Mutations at the interface between a nanobody and a motility quorum-sensing regulator

The nanobody covered a surface of helix, loop and strand on the motility quorum-sensing regulator from Thermodesulfovibrio, possibly one domain of that protein. All structures and changes in binding described here were computed, and none was observed experimentally. Numbering runs sequentially along each chain and follows no antibody scheme.

Target sequence: MATRKKPAPKKKPHYDLCKFKNLFSNPGKRCITNTAFKGAGELGYMDEDEITDVIEKLSNKNFYKSMPSDRFPELWQDVYIFKDDENDIEIYIKIQIFENKAILVQFKEYKKEEI

Starting nanobody sequence: QVQLVESGGGLVQAGGSLRLSCAASGSISGFEQMGWYRQAPGKQRELVAAIMAGGIIRYADSVKGRFTLSRDNAKNTVYLQMNSLKPEDTAVYYCNVLDGGDYWGQGTQVTVSS

Folding the sequences together gives this model.
């Protein structure tokens, strides 16, 4: 049986990062999923203000990939890797914009296999 | 922890209707996804209908126009209205919530006789 094929990841953002950051700065226009809150808590980011501080530091240099959702292949999600030099960790940040809301989907440690 | 209670399955004649309910026992604000999957014997579990964070609703192509997903936020309950049922809709239907973890109901049997 043919299975639904997901589009390949791409190397450019699907969403405008500046628009995302602007929406995310407004509590009424942001949505942080419980998955993202759980990941942030595991990294020691204990509230929305601490998460927002990281989001505000994102730039296009942090862009990693854009990928379709596993369960909703028509939905693009942008991934950023933010390096927190003070704590020597890299943070995997997955975002989307829908109906003028900034949605933080994942916020978790990015783990490499080397070193 | 989120616990899910499904109801509304059963035996129905082709062309009939059923309404499935999935009540969540905990708060599920901030969910990534809520919805319904189904699995027929010998087949893989497949998406039927789901709502994603931000309000996107998706239906499987095989059920578009026949099934309607809805939600009652006050009751933490999602519904699947299934109309114009076909024998091919026979399956176990599972409620699923992705909300900091991946939660599944125990499933409810839907049997559509010809």
């Amino acid at each position: 049986m043919a299975t639904r094929k997901k589009p390949a990841p791409k190397k450019k953002p699907h969403y405008d990062l500046c628009k995302f950051k602007n929406l995310f700065s407004n509590p009424g226009k942001r949505c942080i999923t419980n998955t993202a809150f759980k990941g942030a808590g595991e990294l020691g980011y204990m509230d929305e203000d601490e998460i927002t501080d990281v989001i505000e530091k994102l730039s296009n240099k942090n862009f990693y990939k854009s990928m379709p959702s596993d369960r909703f292949p028509e939905l693009w999600q942008d991934v950023y890797i933010f390096k927190d030099d003070e704590n020597d960790i890299e943070i995997y940040i997955k975002i989307q914009i829908f109906e003028n809301k900034a949605i933080l989907v994942q916020f978790k440690e990015y783990k490499k296999e080397e070193i | 922890q989120v616990q899910l209670v499904e109801s509304g399955g059963g035996l129905v004649q082709a062309g009939g209707s059923l309404r499935l309910s999935c009540a969540a026992s905990g708060s599920i604000s901030g969910f990534e996804q809520m919805g319904w999957y189904r699995q027929a014997p010998g087949k893989q579990r497949e998406l039927v209908a789901a709502i994603m964070a931000g309000g996107i609703i998706r239906y499987a192509d095989s059920v578009k126009g026949r099934f309607t997903l809805s939600r009652d936020n006050a009751k933490n309950t999602v519904y699947l209205q299934m109309n114009s049922l076909k024998p091919e809709d026979t399956a176990v239907y599972y409620c699923n919530v992705l909300d900091g973890g991946d939660y599944w109901g125990q499933g409810t049997q839907v049997t559509v006789s010809s």

On one side, the target's Thr33, Asn34 and Thr35 met the binder's CDR1 and CDR3. On the other, its Arg71, Phe72, Leu75 and Phe98 offered a positive charge and hydrophobic surface. Each mutant was compared with the baseline, the best design up to that point.

F31K+G55E+G100L likely gave a poorer binder than the baseline. The binder's Phe31 (CDR1) and Gly55 (CDR2) had only grazed the target's Thr33 and Phe98, respectively, whereas Gly100 (CDR3) had hydrogen-bonded through its backbone to Thr35. The mutant could not be placed reliably, and no single mutation could be blamed.

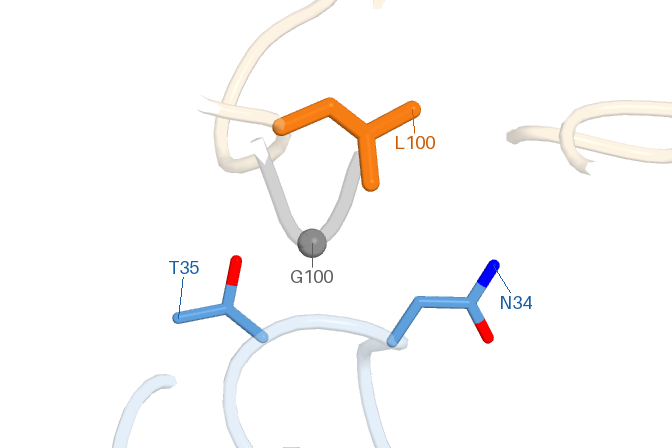
G100L overlaid on the baseline pose near the target's Asn34 and Thr35, with the old side chain gray, the new one orange and the target blue. These views use one predicted model apiece and draw its polar contacts as dashes; the text counts only contacts that most of the models share.

S29G+G100S was predicted to weaken the interaction. The binder's Ser29, in CDR1, had merely brushed the target's Asn34. The mutant's pose was uncertain, but losing Gly100 again suggested that its backbone bond to Thr35 might depend on glycine's flexibility.

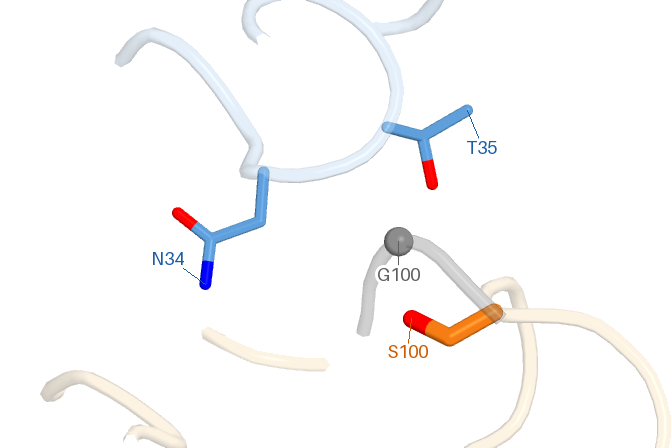
G100S overlaid on the baseline pose, with the target's Asn34 and Thr35.

For E32A, predicted affinity fell. The binder's Glu32, in CDR1, had rested against the target's Thr33, Thr35 and Val105 and hydrogen-bonded to Thr35. No dependable pose emerged, plausibly because alanine lacks both the reach and the polar tip.

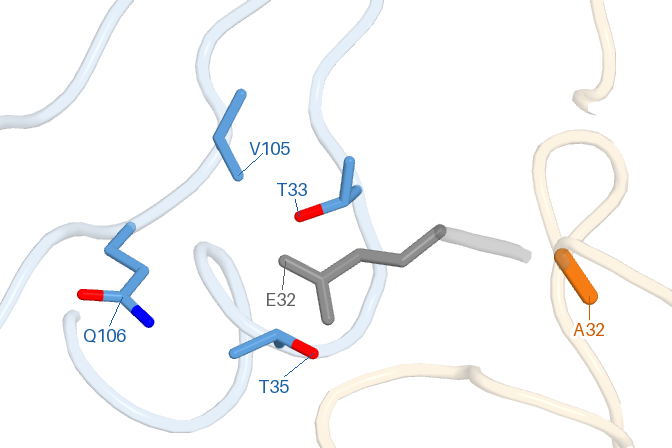
E32A overlaid on the baseline pose, with the target's Thr33, Thr35 and Val105.

Carrying R58M, the nanobody was probably a stronger binder, and it became the baseline. Its Arg58, in CDR2, had lain against the target's Phe72 and formed a salt bridge with Glu74. Methionine kept only the Phe72 contact, suggesting that a nonpolar neighbor for this ring was worth more than the ion pair.

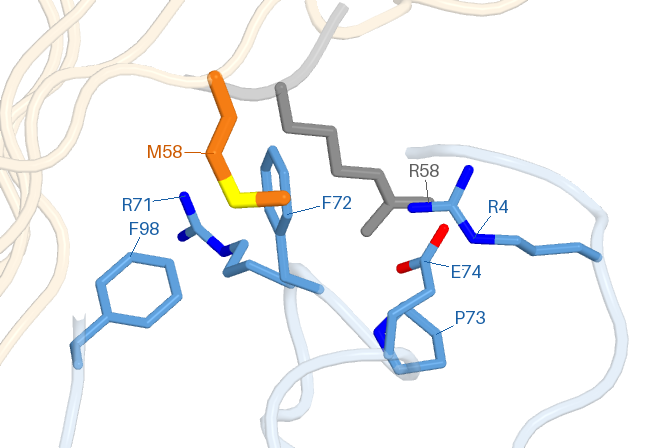
R58M beside the target's Phe72 and Glu74.

According to the prediction, E32N+G100S bound far worse than the baseline. It altered both the binder's Glu32, now resting on the target's Thr33, and Gly100, the backbone partner of Thr35. With no trustworthy pose, disruption of this polar patch remained an inference.

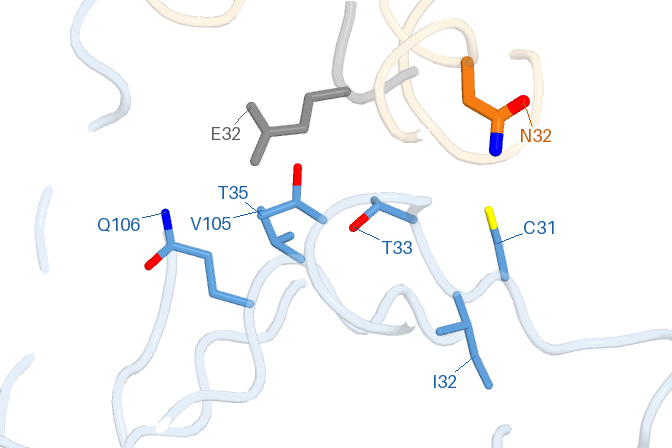
E32N overlaid on the baseline pose, with the target's Thr33 and Thr35.

I56S+D102P likely produced a much poorer binder, whose position was unresolved. The binder's Ile56 (CDR2) had packed against the target's Phe98 and Glu99, and Asp102 (CDR3) had formed a salt bridge with Arg71. Serine offers little packing surface, while proline removes the charge and constrains the backbone, so either could have been responsible.

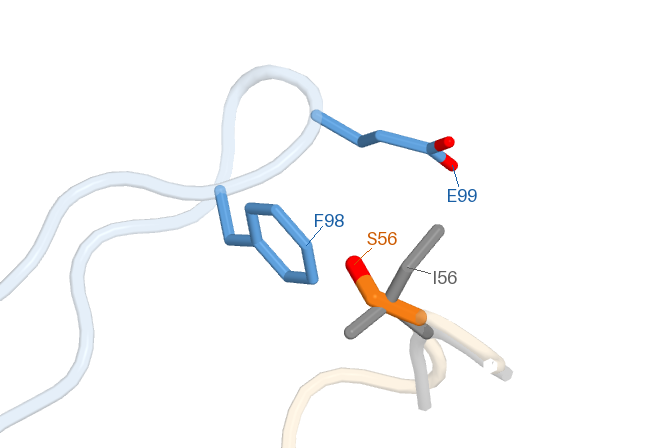
I56S overlaid on the baseline pose, with the target's Phe98 and Glu99.

N96T made the modelled interaction much weaker. The binder's Asn96, in CDR3, had hydrogen-bonded to the target's Arg71. No reliable pose was found, and the shorter, branched threonine may have left that arginine short of a partner.

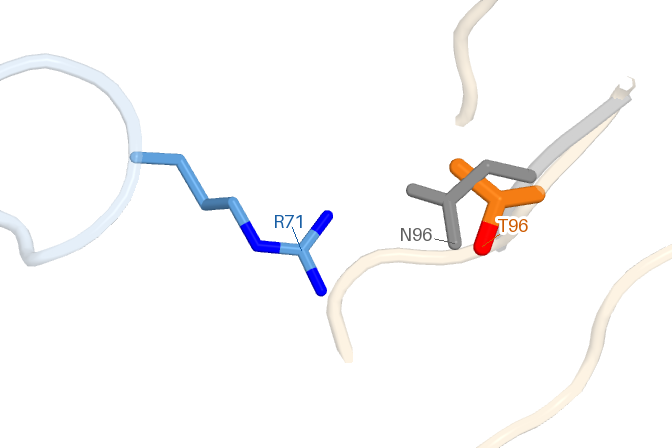
N96T overlaid on the baseline pose, with the target's Arg71.

For Q33M+M52L, computed affinity rose, and both mutations were carried forward. At binder position 33, in CDR1, glutamine had contacted the target's Arg71, whereas methionine lay against Phe72. At position 52, in CDR2, leucine kept methionine's contact with Phe72 but lost Leu75. A more hydrophobic setting for the ring may explain the gain, although neither mutation was tested alone.

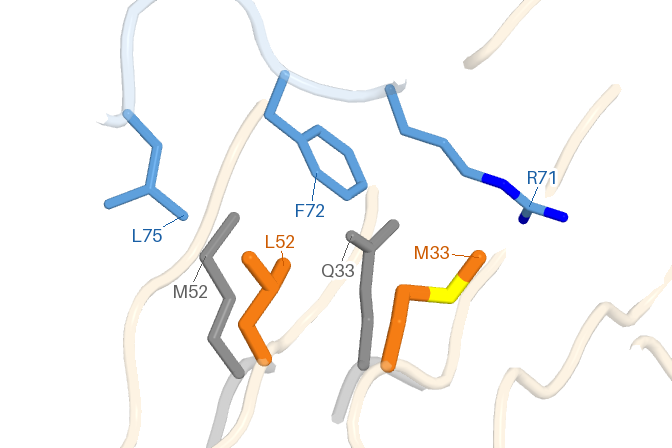
Q33M and M52L with the target's Arg71, Phe72 and Leu75.

With E32N+L52I, the nanobody was probably a far weaker binder. Its Asn32 retained the Thr33 contact and the hydrogen bond to the target's Thr35, but no longer packed against Thr35. Its Ile52 kept Phe72 and added Leu75. These modest shifts did not explain so large a loss.

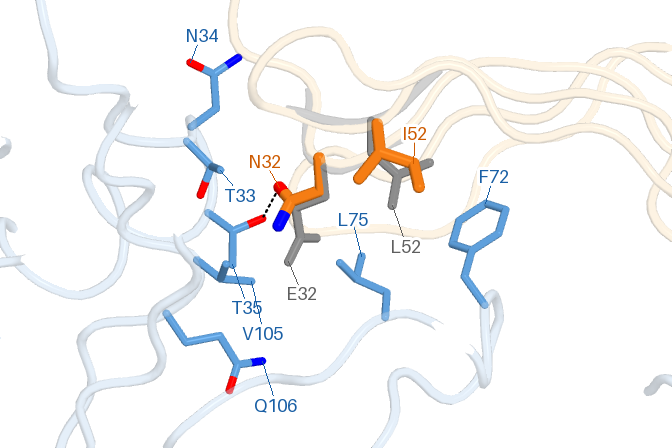
E32N and L52I with the target's Thr33, Thr35, Phe72 and Leu75.

G30F+L98Y was predicted to bind far worse. In CDR1, the binder's Phe30 preserved glycine's backbone-to-backbone hydrogen bond with the target's Asn34 and also leaned on that residue. In CDR3, Tyr98 packed against the target's Arg71, which leucine had scarcely reached. However, the binder's Glu32 lost contact with Thr33, hinting that added bulk had disturbed CDR1.

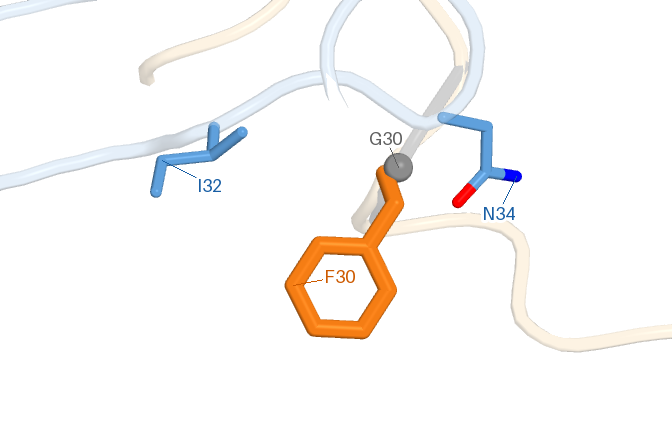
G30F beside the target's Ile32 and Asn34.

I56E+N96V+L98E likely gave a better binder, and this mutant became the baseline. The binder's Glu56 stayed against the target's Phe98 but lost isoleucine's contact with Leu75. Val96 gave up the hydrogen bond to the target's Arg71, while the binder's Glu98 formed a salt bridge with that arginine and Met33 gained contact with it. The new charge pair may have supplied the compensation that N96T lacked, though its contribution was not isolated.

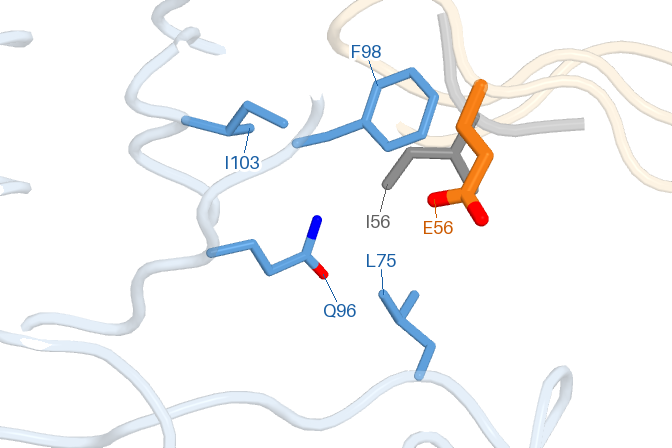
I56E with the target's Leu75 and Phe98.

F31H+E32M+D102Q greatly weakened the predicted interaction and left the pose undefined. The binder's Phe31 had only skimmed the target's Asn34, but Glu32 had contacted Thr33 and hydrogen-bonded to Thr35, and Asp102 had paired with Arg71. Methionine cannot match that hydrogen bonding and glutamine is uncharged, so both sides of the interface may have suffered.

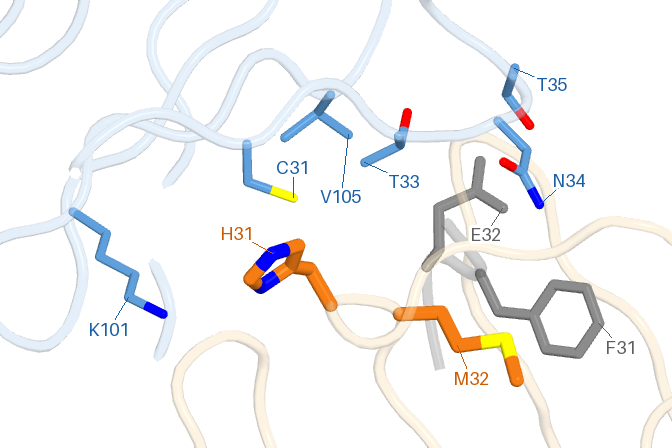
F31H and E32M with the target's Thr33, Asn34 and Thr35.

For E56V, expected affinity dropped. Valine, like glutamate, lay against the target's Phe98, and the binder's Met58 gained contact with Glu74. The contacts did not account for the loss, but the comparison favored glutamate over a small hydrophobic residue here.

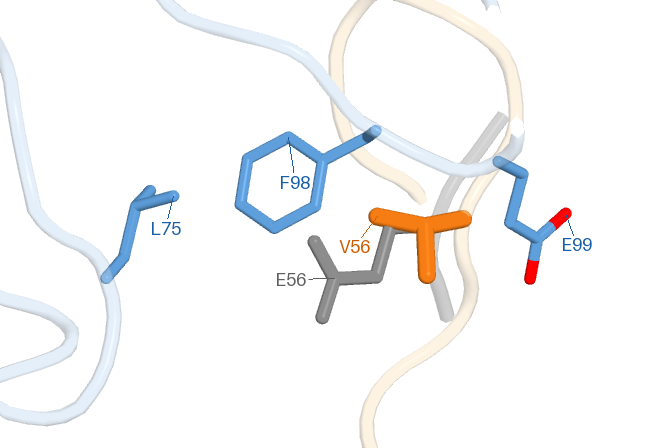
E56V with the target's Leu75, Phe98 and Glu99.

Bearing G30T+L52Y, the nanobody was probably a much weaker binder and could not be positioned with confidence. Its Gly30 had bonded to the backbone of the target's Asn34, and Leu52 had packed against Phe72. Threonine might have restricted CDR1, or tyrosine might have crowded the ring.

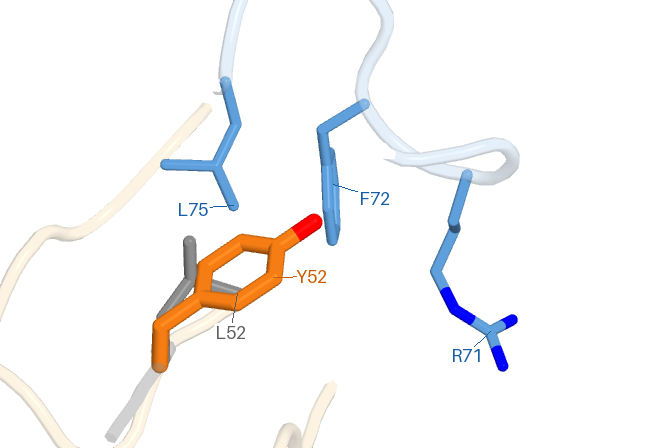
L52Y overlaid on the baseline pose, with the target's Arg71, Phe72 and Leu75.

According to the model, D99E+G100L bound far worse. In CDR3, the binder's Glu99 kept aspartate's hydrogen bond to the target's Asn34 and added packing there. Leu100 pressed against the target's Thr35 and Lys38, but the backbone bond to Thr35 disappeared. The extra packing apparently did not compensate.

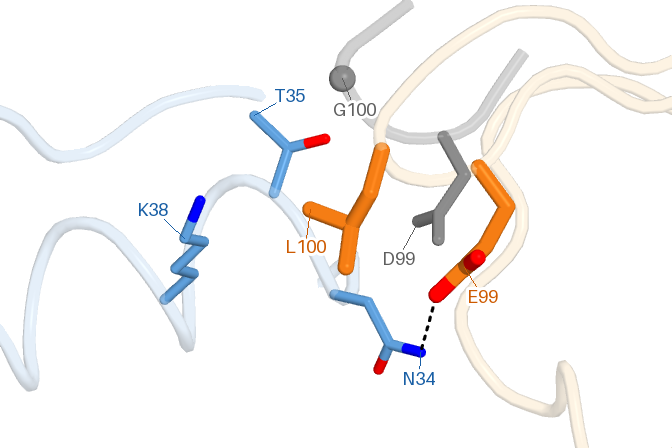
D99E and G100L with the target's Asn34, Thr35 and Lys38.

D99S likely gave a much poorer binder. Serine still hydrogen-bonded to the target's Asn34, and the binder's Glu32 gained bonds to the backbone of Asn34 and Thr35. Yet the unchanged Gly100 lost its bond to Thr35, suggesting that aspartate had helped to hold CDR3 in place.

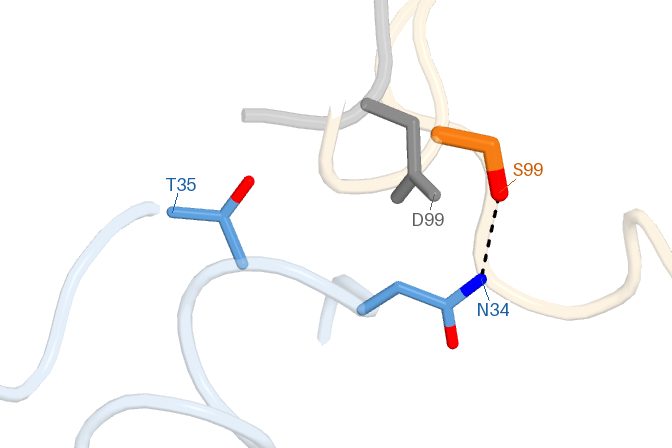
D99S with the target's Asn34 and Thr35.

D99S+G100A made the computed interaction far weaker. The binder's Ser99 again bonded to the target's Asn34, and Met58 gained contact with Glu74. Ala100 only grazed Asn34, Thr35 and Lys38, without the backbone bond. Since D99S alone had been strongly unfavorable, the effect of alanine was unclear.

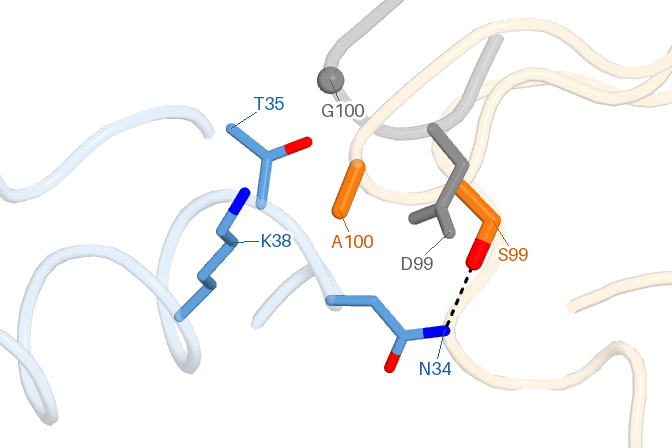
D99S and G100A with the target's Asn34, Thr35 and Lys38.

The best design overall carried Q33M+M52L+I56E+R58M+N96V+L98E. It had a confidently modelled interface and was predicted to bind far better than the starting nanobody.

Final nanobody sequence: QVQLVESGGGLVQAGGSLRLSCAASGSISGFEMMGWYRQAPGKQRELVAAILAGGEIMYADSVKGRFTLSRDNAKNTVYLQMNSLKPEDTAVYYCVVEDGGDYWGQGTQVTVSS

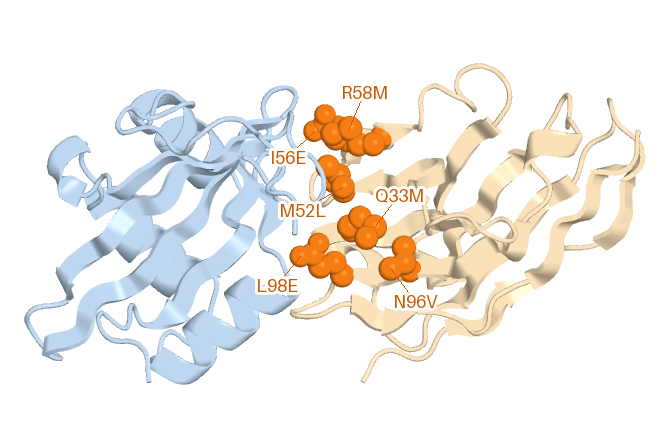
The whole final complex, with the target pale blue, the binder pale orange and side chains differing from the start as orange spheres.

The predictions favored nonpolar side chains around the target's Phe72, supplied by the binder's Met33, Leu47, Ala50, Leu52 and Met58. For the target's Arg71 they favored acidic partners, the binder's Glu98 and Asp102, supported by a hydrogen bond from framework Tyr37. Against the target's Phe98, glutamate at binder position 56 was preferred to valine.

At the target's Thr33, Asn34 and Thr35, the predictions favored keeping the binder's Gly30 and Gly100 for backbone hydrogen bonds, and Glu32 and Asp99 for side-chain ones. Every mutant altering one of these fared worse, although only positions 32 and 99 were tested singly. The predictions thus argued against enlarging the glycines, replacing those acids or removing a partner of Arg71 without supplying another.